# Exploring a Minibinder for an XRE Family Regulator

Let's begin with an isoleucine. It sits on a helix of our target, a DNA-binding XRE family transcriptional regulator from Bacillales, with a threonine and a leucine on one side and a run of aspartates on the other.

Here is the target: MSLGSTISKKRKSLKLSQEYVAEQLGVSRQAVSKWEKNQSEPSTLNLIKLADLFDSDIGELVSPSDNAEEQKDAKTQLDRGQKDIKM

And here is the starting design, a 64-residue minibinder: PPPNESPAERKARVDLELILAFYAARRRHIEERRRAGGSERGKRRADARFERAKEVIYRTLRAQ

Structure prediction before any mutation:
């Protein structure tokens, strides 16, 4: 499962609008929409803000349930080599 | 840091360090809230510390 799909699922499960997420992060709604469509990737700053807003592990965002046991974050940021992010 | 670290390698290392710092701060926050029990003053202190830690992390990431 892609990062954009995971962001979309998490946002919808919390019943949040794209506009609300954008407002909380200080980005445009279009930026959130592009992330969810996998047309762009959030910066590390925005990924952390998403994890904070969703009260979730960044590992869950970059490695959804089908990869949760590995806890690898390589899919989103190839420059990040560390394994799971501790909660 | 590695002696021949490229700018991209430095960014990756710093980003990783800041991600780790965020989760350390979050873990501390959870524990401090737990130790505060029903104390509103203790909860407010724990929350303020976490907000300050996040602000430092965000400022550093924006500067890159």
């Amino acid at each position: 499962m892609s990062l954009g799909s995971t962001i979309s699922k998490k946002r919808k499960s919390l019943k949040l609008s794209q506009e609300y997420v954008a407002e909380q992060l200080g980005v445009s709604r279009q930026a959130v929409s592009k992330w969810e469509k996998n047309q762009s990737e959030p910066s590390t700053l925005n990924l952390i803000k998403l994890a904070d807003l969703f009260d979730s592990d960044i590992g869950e965002l970059v490695s959804p349930s089908d990869n949760a046991e590995e806890q690898k974050d390589a899919k989103t940021q190839l420059d990040r080599g560390q394994k799971d992010i501790k909660m | 840091p590695p002696p021949n670290e490229s700018p991209a390698e430095r960014k990756a290392r710093v980003d990783l360090e800041l991600i780790l710092a965020f989760y350390a701060a979050r873990r501390r926050h959870i524990e401090e809230r737990r130790r505060a029990g029903g104390s509103e003053r203790g909860k407010r202190r724990a929350d303020a510390r976490f907000e300050r830690a996040k602000e430092v992390i965000y400022r550093t990431l924006r500067a890159q």

Every structure and binding outcome here was predicted by computer, and none was measured in an experiment.

That isoleucine was the target's Ile48, and the binder laid two helices across the surface around it. The first brought Asp15, Ile19, Phe22, Tyr23 and Arg26, and the second Lys54, Tyr58, Leu61 and Arg62. A script edited the running best to make each mutant, beginning with this design.

## Mutant 1: L18I

For L18I, the predicted verdict was strongly destabilizing for binding. The binder's Leu18, on the first helix, had only grazed the target's Ile48, yet with isoleucine there the complex could not be placed reliably. Isoleucine branches right beside the backbone, so perhaps this spot had no room for that bulk.

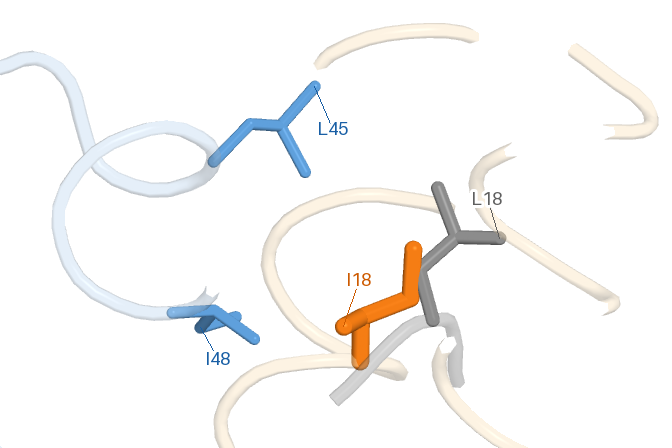
L18I near the target's Leu45 and Ile48, with the old side chain gray, the new one orange and target residues blue. Throughout, dashed lines are the polar contacts of just the one model drawn; the discussion ignores those that don't recur across predictions.

## Mutant 2: L61D

Relative to the running best, L61D was predicted to bind worse. Leu61, on the binder's second helix, had rested against the target's Thr44 and Leu45. Aspartate gave no dependable pose, plausibly because a charge is costly to bury against a leucine.

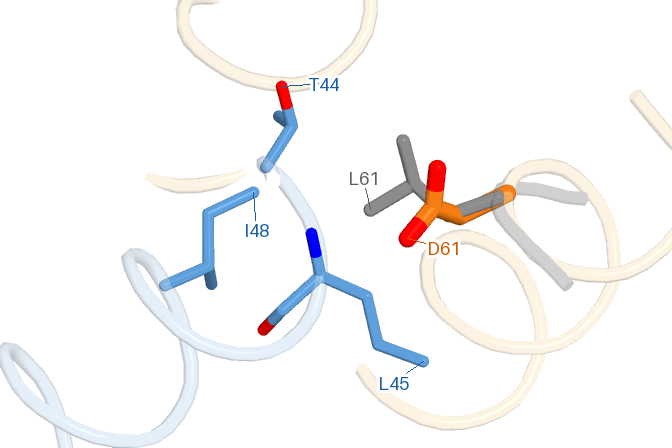
L61D laid onto the earlier pose, beside the target's Thr44, Leu45 and Ile48.

## Mutant 3: D15T

D15T appeared detrimental to predicted binding. On the binder's first helix, Asp15 had both touched the target's Thr44 and hydrogen-bonded to it. Threonine kept the touch but lost the bond, which suggested that filling the space was not enough.

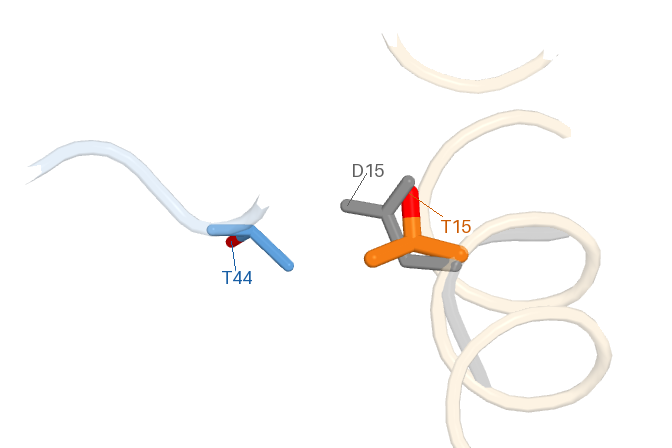
D15T at the target's Thr44, with the old binder laid onto the new pose.

## Mutant 4: K11Q

The prediction placed K11Q below the running best. Lys11, a turn before Asp15 on the binder, had no lasting contact with the target, yet glutamine left the pose uncertain. The contacts did not explain this one.

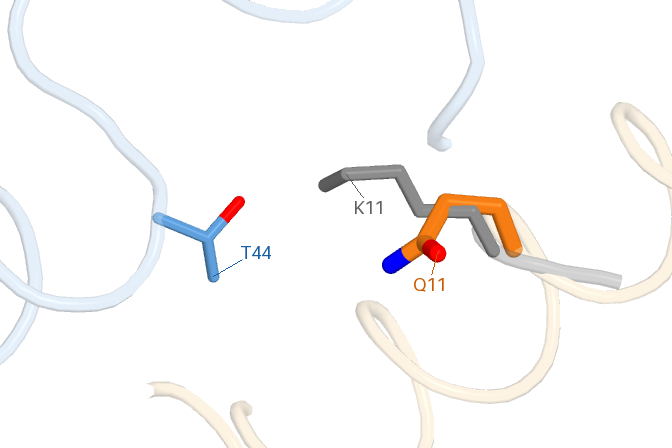
K11Q laid onto the earlier pose, near the target's Thr44.

## Mutant 5: F22W

With F22W, binding rose sharply, according to the model. Phe22, on the binder's first helix, had lain against the target's Ile48 and Asp52. Tryptophan kept both and also reached Ala51 and Ile58, so its larger ring probably covered nonpolar surface that phenylalanine had left open.

The pose shifted too: the binder's Tyr23 gained a hydrogen bond to the target's Asp57, while Arg26 lost one to the backbone of the target's Ser56. This mutant became the running best.

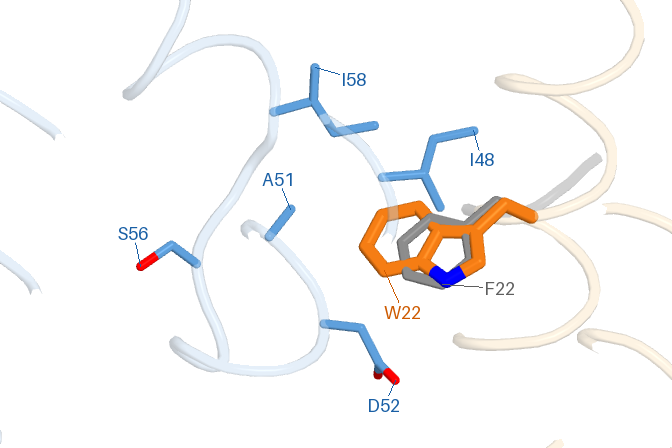
F22W among the target's Ile48, Ala51, Asp52, Ser56 and Ile58.

## Mutant 6: R26N

R26N came out as heavily destabilizing in the predicted complex. Arg26, a turn beyond Trp22 on the binder, had formed a salt bridge with the target's Asp55. Asparagine is shorter and neutral, and no reliable pose emerged. Reach and positive charge both seemed useful beside this acidic loop.

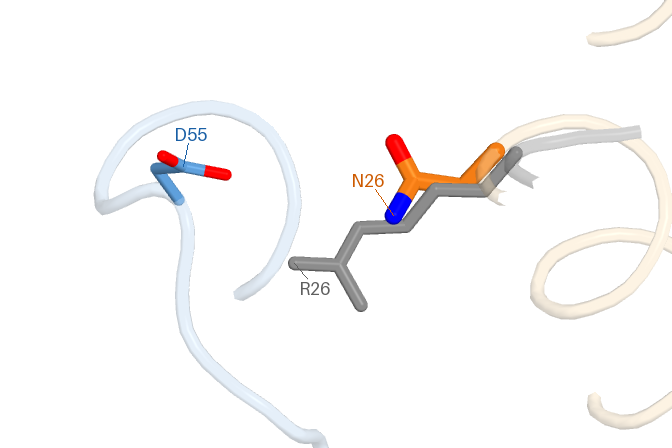
R26N laid onto the earlier pose, facing the target's Asp55.

## Mutant 7: F50M

Compared with the running best, F50M was expected to bind far worse. Phe50, on the binder's second helix, had just brushed the target's Asp52. Methionine made no stable contact, although the binder's Tyr58 picked up the target's Ile48. So small a change in contacts hardly explained the loss; the ring may have supported the binder's own fold.

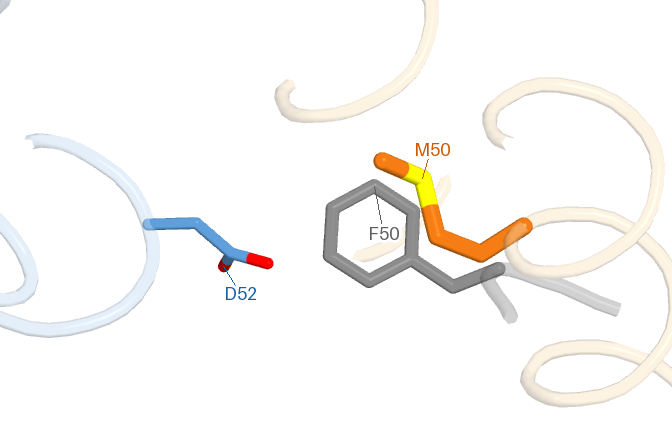
F50M near the target's Asp52.

## Mutant 8: R35A

R35A looked inconsequential for predicted binding. Neither arginine nor alanine, far along the binder's first helix, held any contact with the target. The binder's Tyr23 stopped packing against the target's Ile58, at no evident cost. The running best kept its arginine.

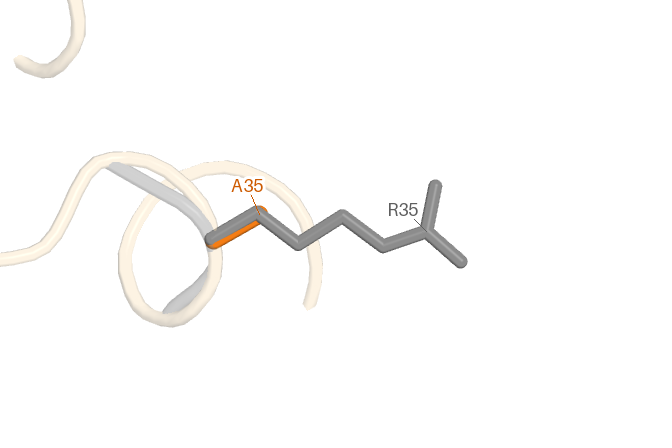
R35A, with the old binder laid onto the new pose and no target residue close enough to draw.

## Mutant 9: L61F

Modelling put L61F far below the running best. Where the binder's leucine had met the target's Thr44 and Leu45, phenylalanine found no steady partner, and the pose moved. The binder's Leu18 now met Thr44, Leu45 and Ile48, but Ile19 lost the target's Ile48, Trp22 lost Ala51, and Tyr23 lost its bond to Asp57. Taken with L61D, this suggested a need for both nonpolar character and modest size.

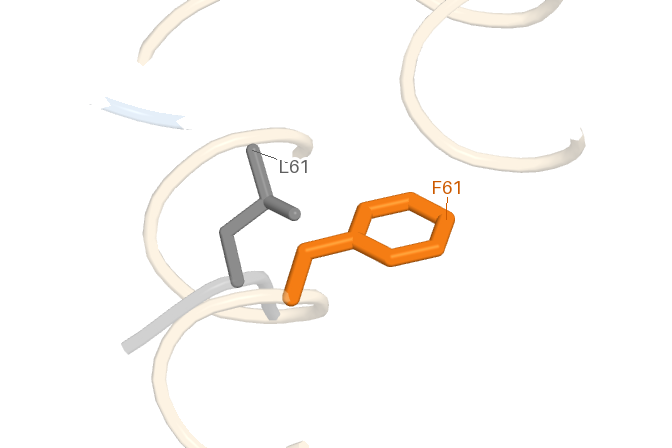
L61F, with the old binder laid onto the new pose and no target residue close enough to draw.

## Mutant 10: L18G

When L18G was tried, computed binding rose. In the running best, the binder's Leu18 had no steady target contact. Glycine came just within reach of the target's Ile48, while the binder's Leu61 let go of Thr44.

Glycine usually costs a helix some stability, and these contacts did not account for the gain. One reading, which also fitted L18I, was that less bulk let the helix settle against the target. The edit was carried forward alongside F22W.

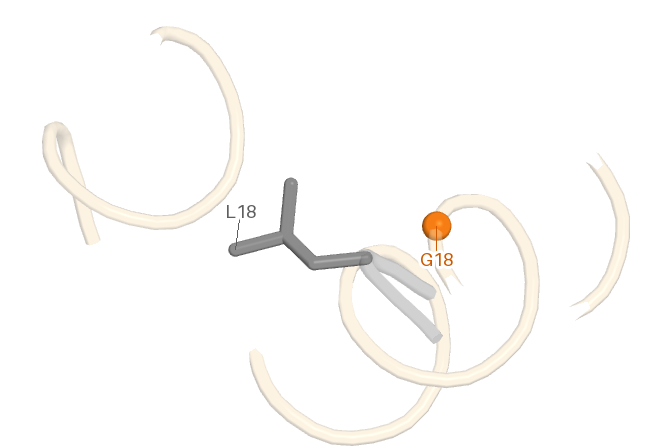
L18G, with no target residue close enough to draw.

## Mutant 11: R26Y

The computed verdict on R26Y was a large loss of binding. The binder's salt bridge to the target's Asp55 gave way to a glancing touch, and Tyr23 lost its packing against the target's Ile58. Tyrosine is longer than asparagine but also uncharged, so size apparently could not replace charge.

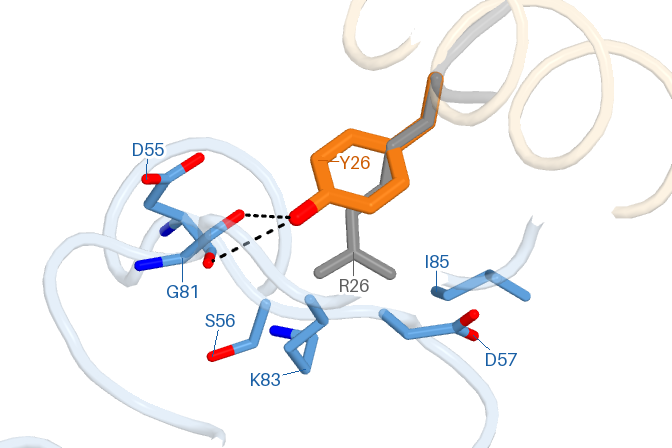
R26Y by the target's Asp55, Ser56 and Asp57, with the old binder laid onto the new pose.

## Mutant 12: I19L

Against the running best, I19L was predicted to bind much worse. The binder's Ile19 had sat at the heart of the nonpolar patch, touching the target's Thr44, Ile48 and Ile58. Leucine has the same atoms, branched differently, yet it yielded no trustworthy pose. Shape seemed to matter here.

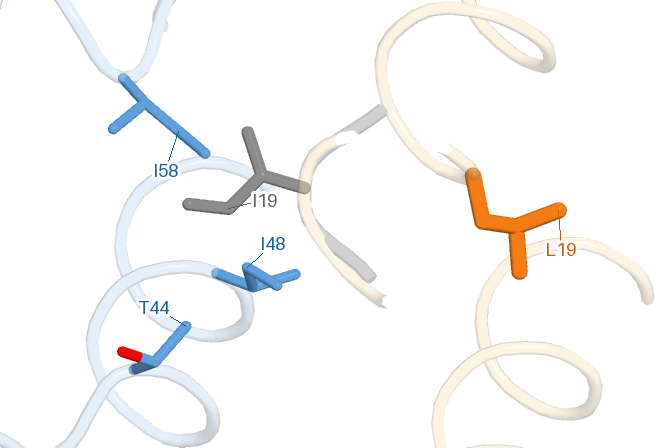
I19L laid onto the earlier pose, among the target's Thr44, Ile48 and Ile58.

## Mutant 13: K54Q

K54Q appeared very harmful to modelled binding. Lys54, on the binder's second helix, had lain along the target's Asp52 and formed a salt bridge with it. Glutamine managed a hydrogen bond, and the pose shifted. A neutral bond was evidently a poor substitute for the charge pair and packing together.

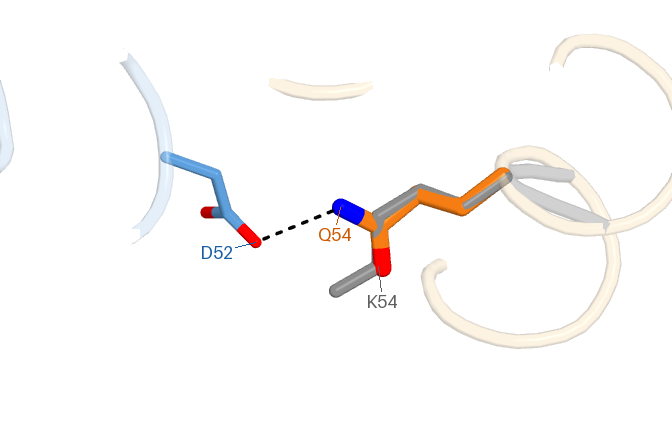
K54Q at the target's Asp52, with the old binder laid onto the new pose.

## Mutant 14: D15L

D15L landed far below the running best in the predictions. The binder's Asp15 had hydrogen-bonded to the target's Thr44, which leucine's side chain cannot do, and no convincing pose was found. As with D15T, the missing bond was a likely cause.

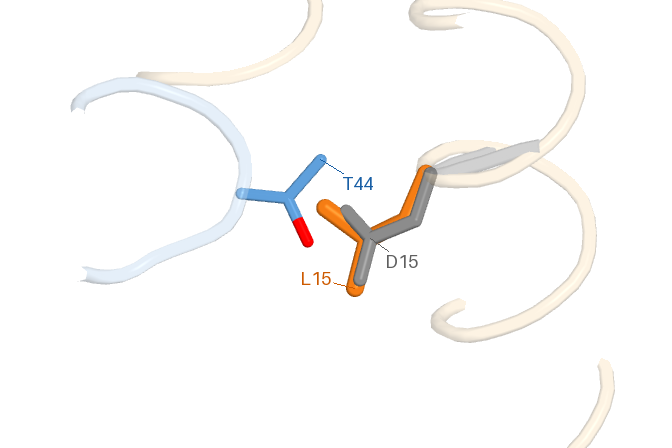
D15L laid onto the earlier pose, beside the target's Thr44.

## Mutant 15: I30K

With I30K, predicted binding went up. Ile30, a turn past Arg26 on the binder, had made no regular contact, whereas lysine formed a salt bridge with the target's Asp55.

The pose shifted, and the binder's Arg26 gave up Asp55, now pairing with the target's Asp57 and bonding to the Ser56 backbone. The binder's Tyr23 lost its bond to Asp57 and its packing against Ile58. Giving each loop aspartate its own positive partner probably outweighed those losses. I30K joined the running best.

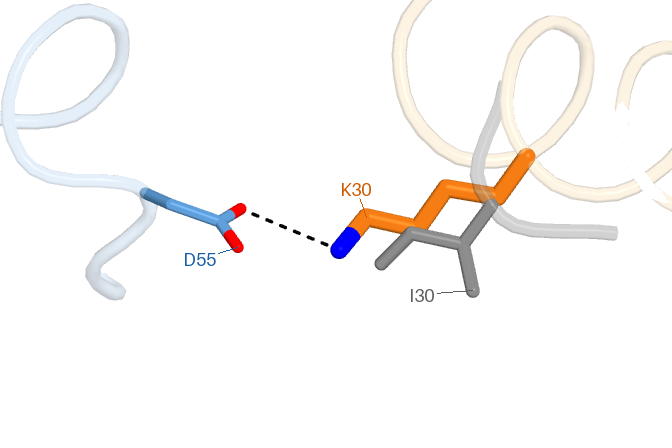
I30K beside the target's Asp55.

## Mutant 16: R26W

R26W was judged destabilizing for predicted binding. Tryptophan gave up the binder's salt bridge to the target's Asp57 and its bond to the Ser56 backbone, instead lying against both residues and hydrogen-bonding to Asp55. The binder's Tyr23 traded its backbone bond with the target's Ile58 for packing. Even a well-connected neutral residue fell short, again pointing to charge.

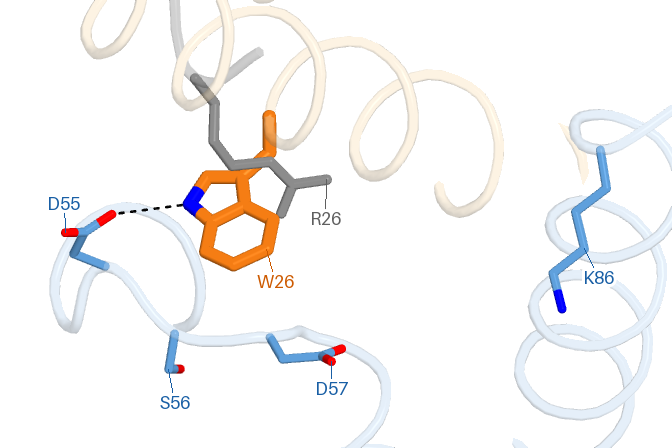
R26W against the target's Asp55, Ser56 and Asp57.

## Mutant 17: I19L

Relative to the running best, which now carried Lys30, I19L was again expected to bind far worse. This time leucine touched the same target residues as isoleucine: Thr44, Ile48 and Ile58. But the binder's Arg26 left Ser56 and Asp57 for Asp55, and Tyr23 bonded to Asp57. Different branching may have changed how the helix sat, even with the same neighbors.

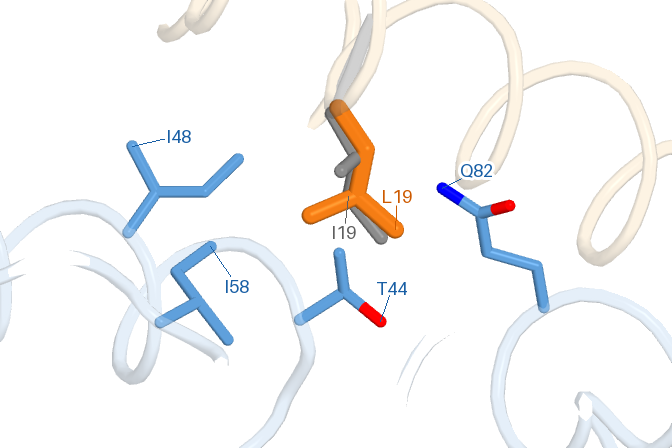
I19L among the target's Thr44, Ile48 and Ile58, with the old binder laid onto the new pose.

## Mutant 18: Y58L

Y58L looked severely detrimental to computed binding. Tyr58, on the binder's second helix, had covered the target's Leu45 and Lys49. Leucine met Leu45 and Ile48 instead, and the binder's Ile19 lost Ile48.

The binder's Tyr23 gained a bond to the target's Gly59 backbone, and Arg26 traded its Ser56 bond for a backbone bond and salt bridge with Asp55, but these did not compensate. A broad ring presumably suited the long stem of Lys49 better.

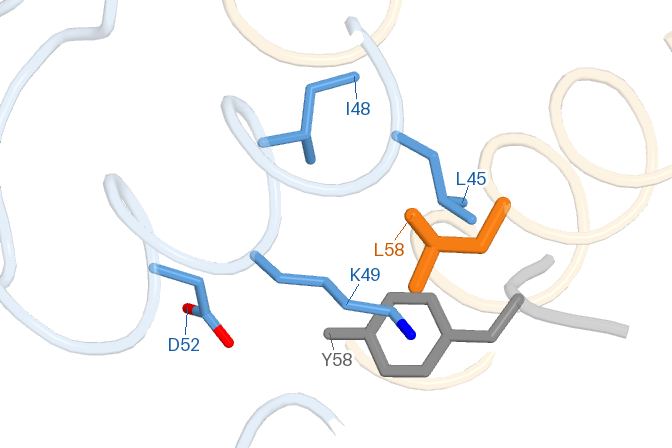
Y58L by the target's Leu45, Ile48, Lys49 and Asp52.

## Mutant 19: D15R

The model placed D15R far below the running best. Arginine still touched the target's Thr44, but without aspartate's hydrogen bond. The binder's Leu61 regained Thr44, and Arg26 gained a salt bridge to the target's Asp55 while losing its Ser56 bond. None of the replacements for Asp15 had shown a bond to Thr44, which suggested that a short, charged acceptor suited that hydroxyl.

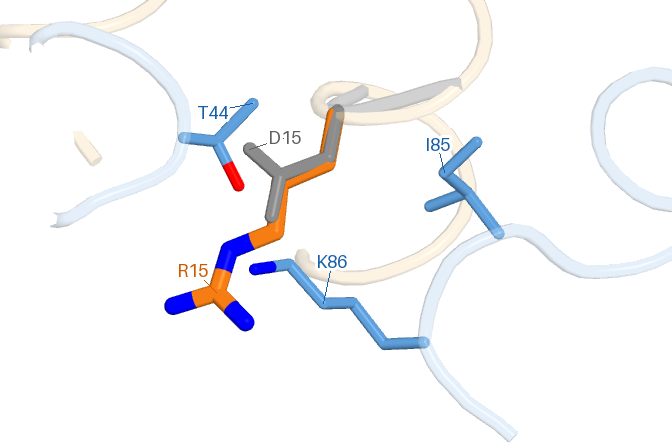
D15R near the target's Thr44, Ile85 and Lys86, with the old binder laid onto the new pose.

## What this target wants

The best design overall was mutant 15, carrying L18G/F22W/I30K. It had a confidently modelled interface and was predicted to bind far better than the start.

Its sequence was: PPPNESPAERKARVDLEGILAWYAARRRHKEERRRAGGSERGKRRADARFERAKEVIYRTLRAQ

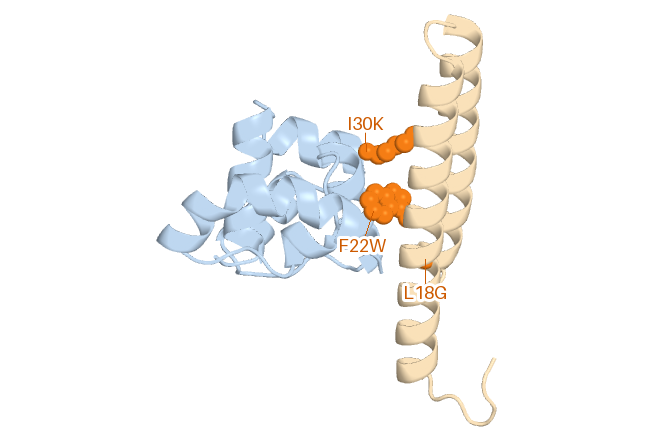
The final complex, with the target pale blue, the binder pale orange and the side chains that differ from the start as orange spheres.

So what did the predictions favor? At the center, they favored closely fitted nonpolar side chains: the binder's Ile19 against the target's Thr44, Ile48 and Ile58, and Trp22 spanning Ile48, Ala51, Asp52 and Ile58. Beside these, the binder's Tyr58 covered the target's Leu45 and Lys49, and Leu61 met Leu45. The binder's Tyr23 bonded to the Ile58 backbone, though it was never edited.

Around that center, they favored matched polar partners: the binder's Asp15 for the target's Thr44, and long, positive side chains for the aspartates, with Lys54 at Asp52, Lys30 at Asp55 and Arg26 at Asp57.

The predictions argued against neutral residues at binder positions 26 and 54, bulk at 18, leucine at 19 or 58, and aspartate or phenylalanine at 61. They also favored leaving Asp15 in place, along with Lys11 and Phe50, two residues that hardly met the target but were costly to replace.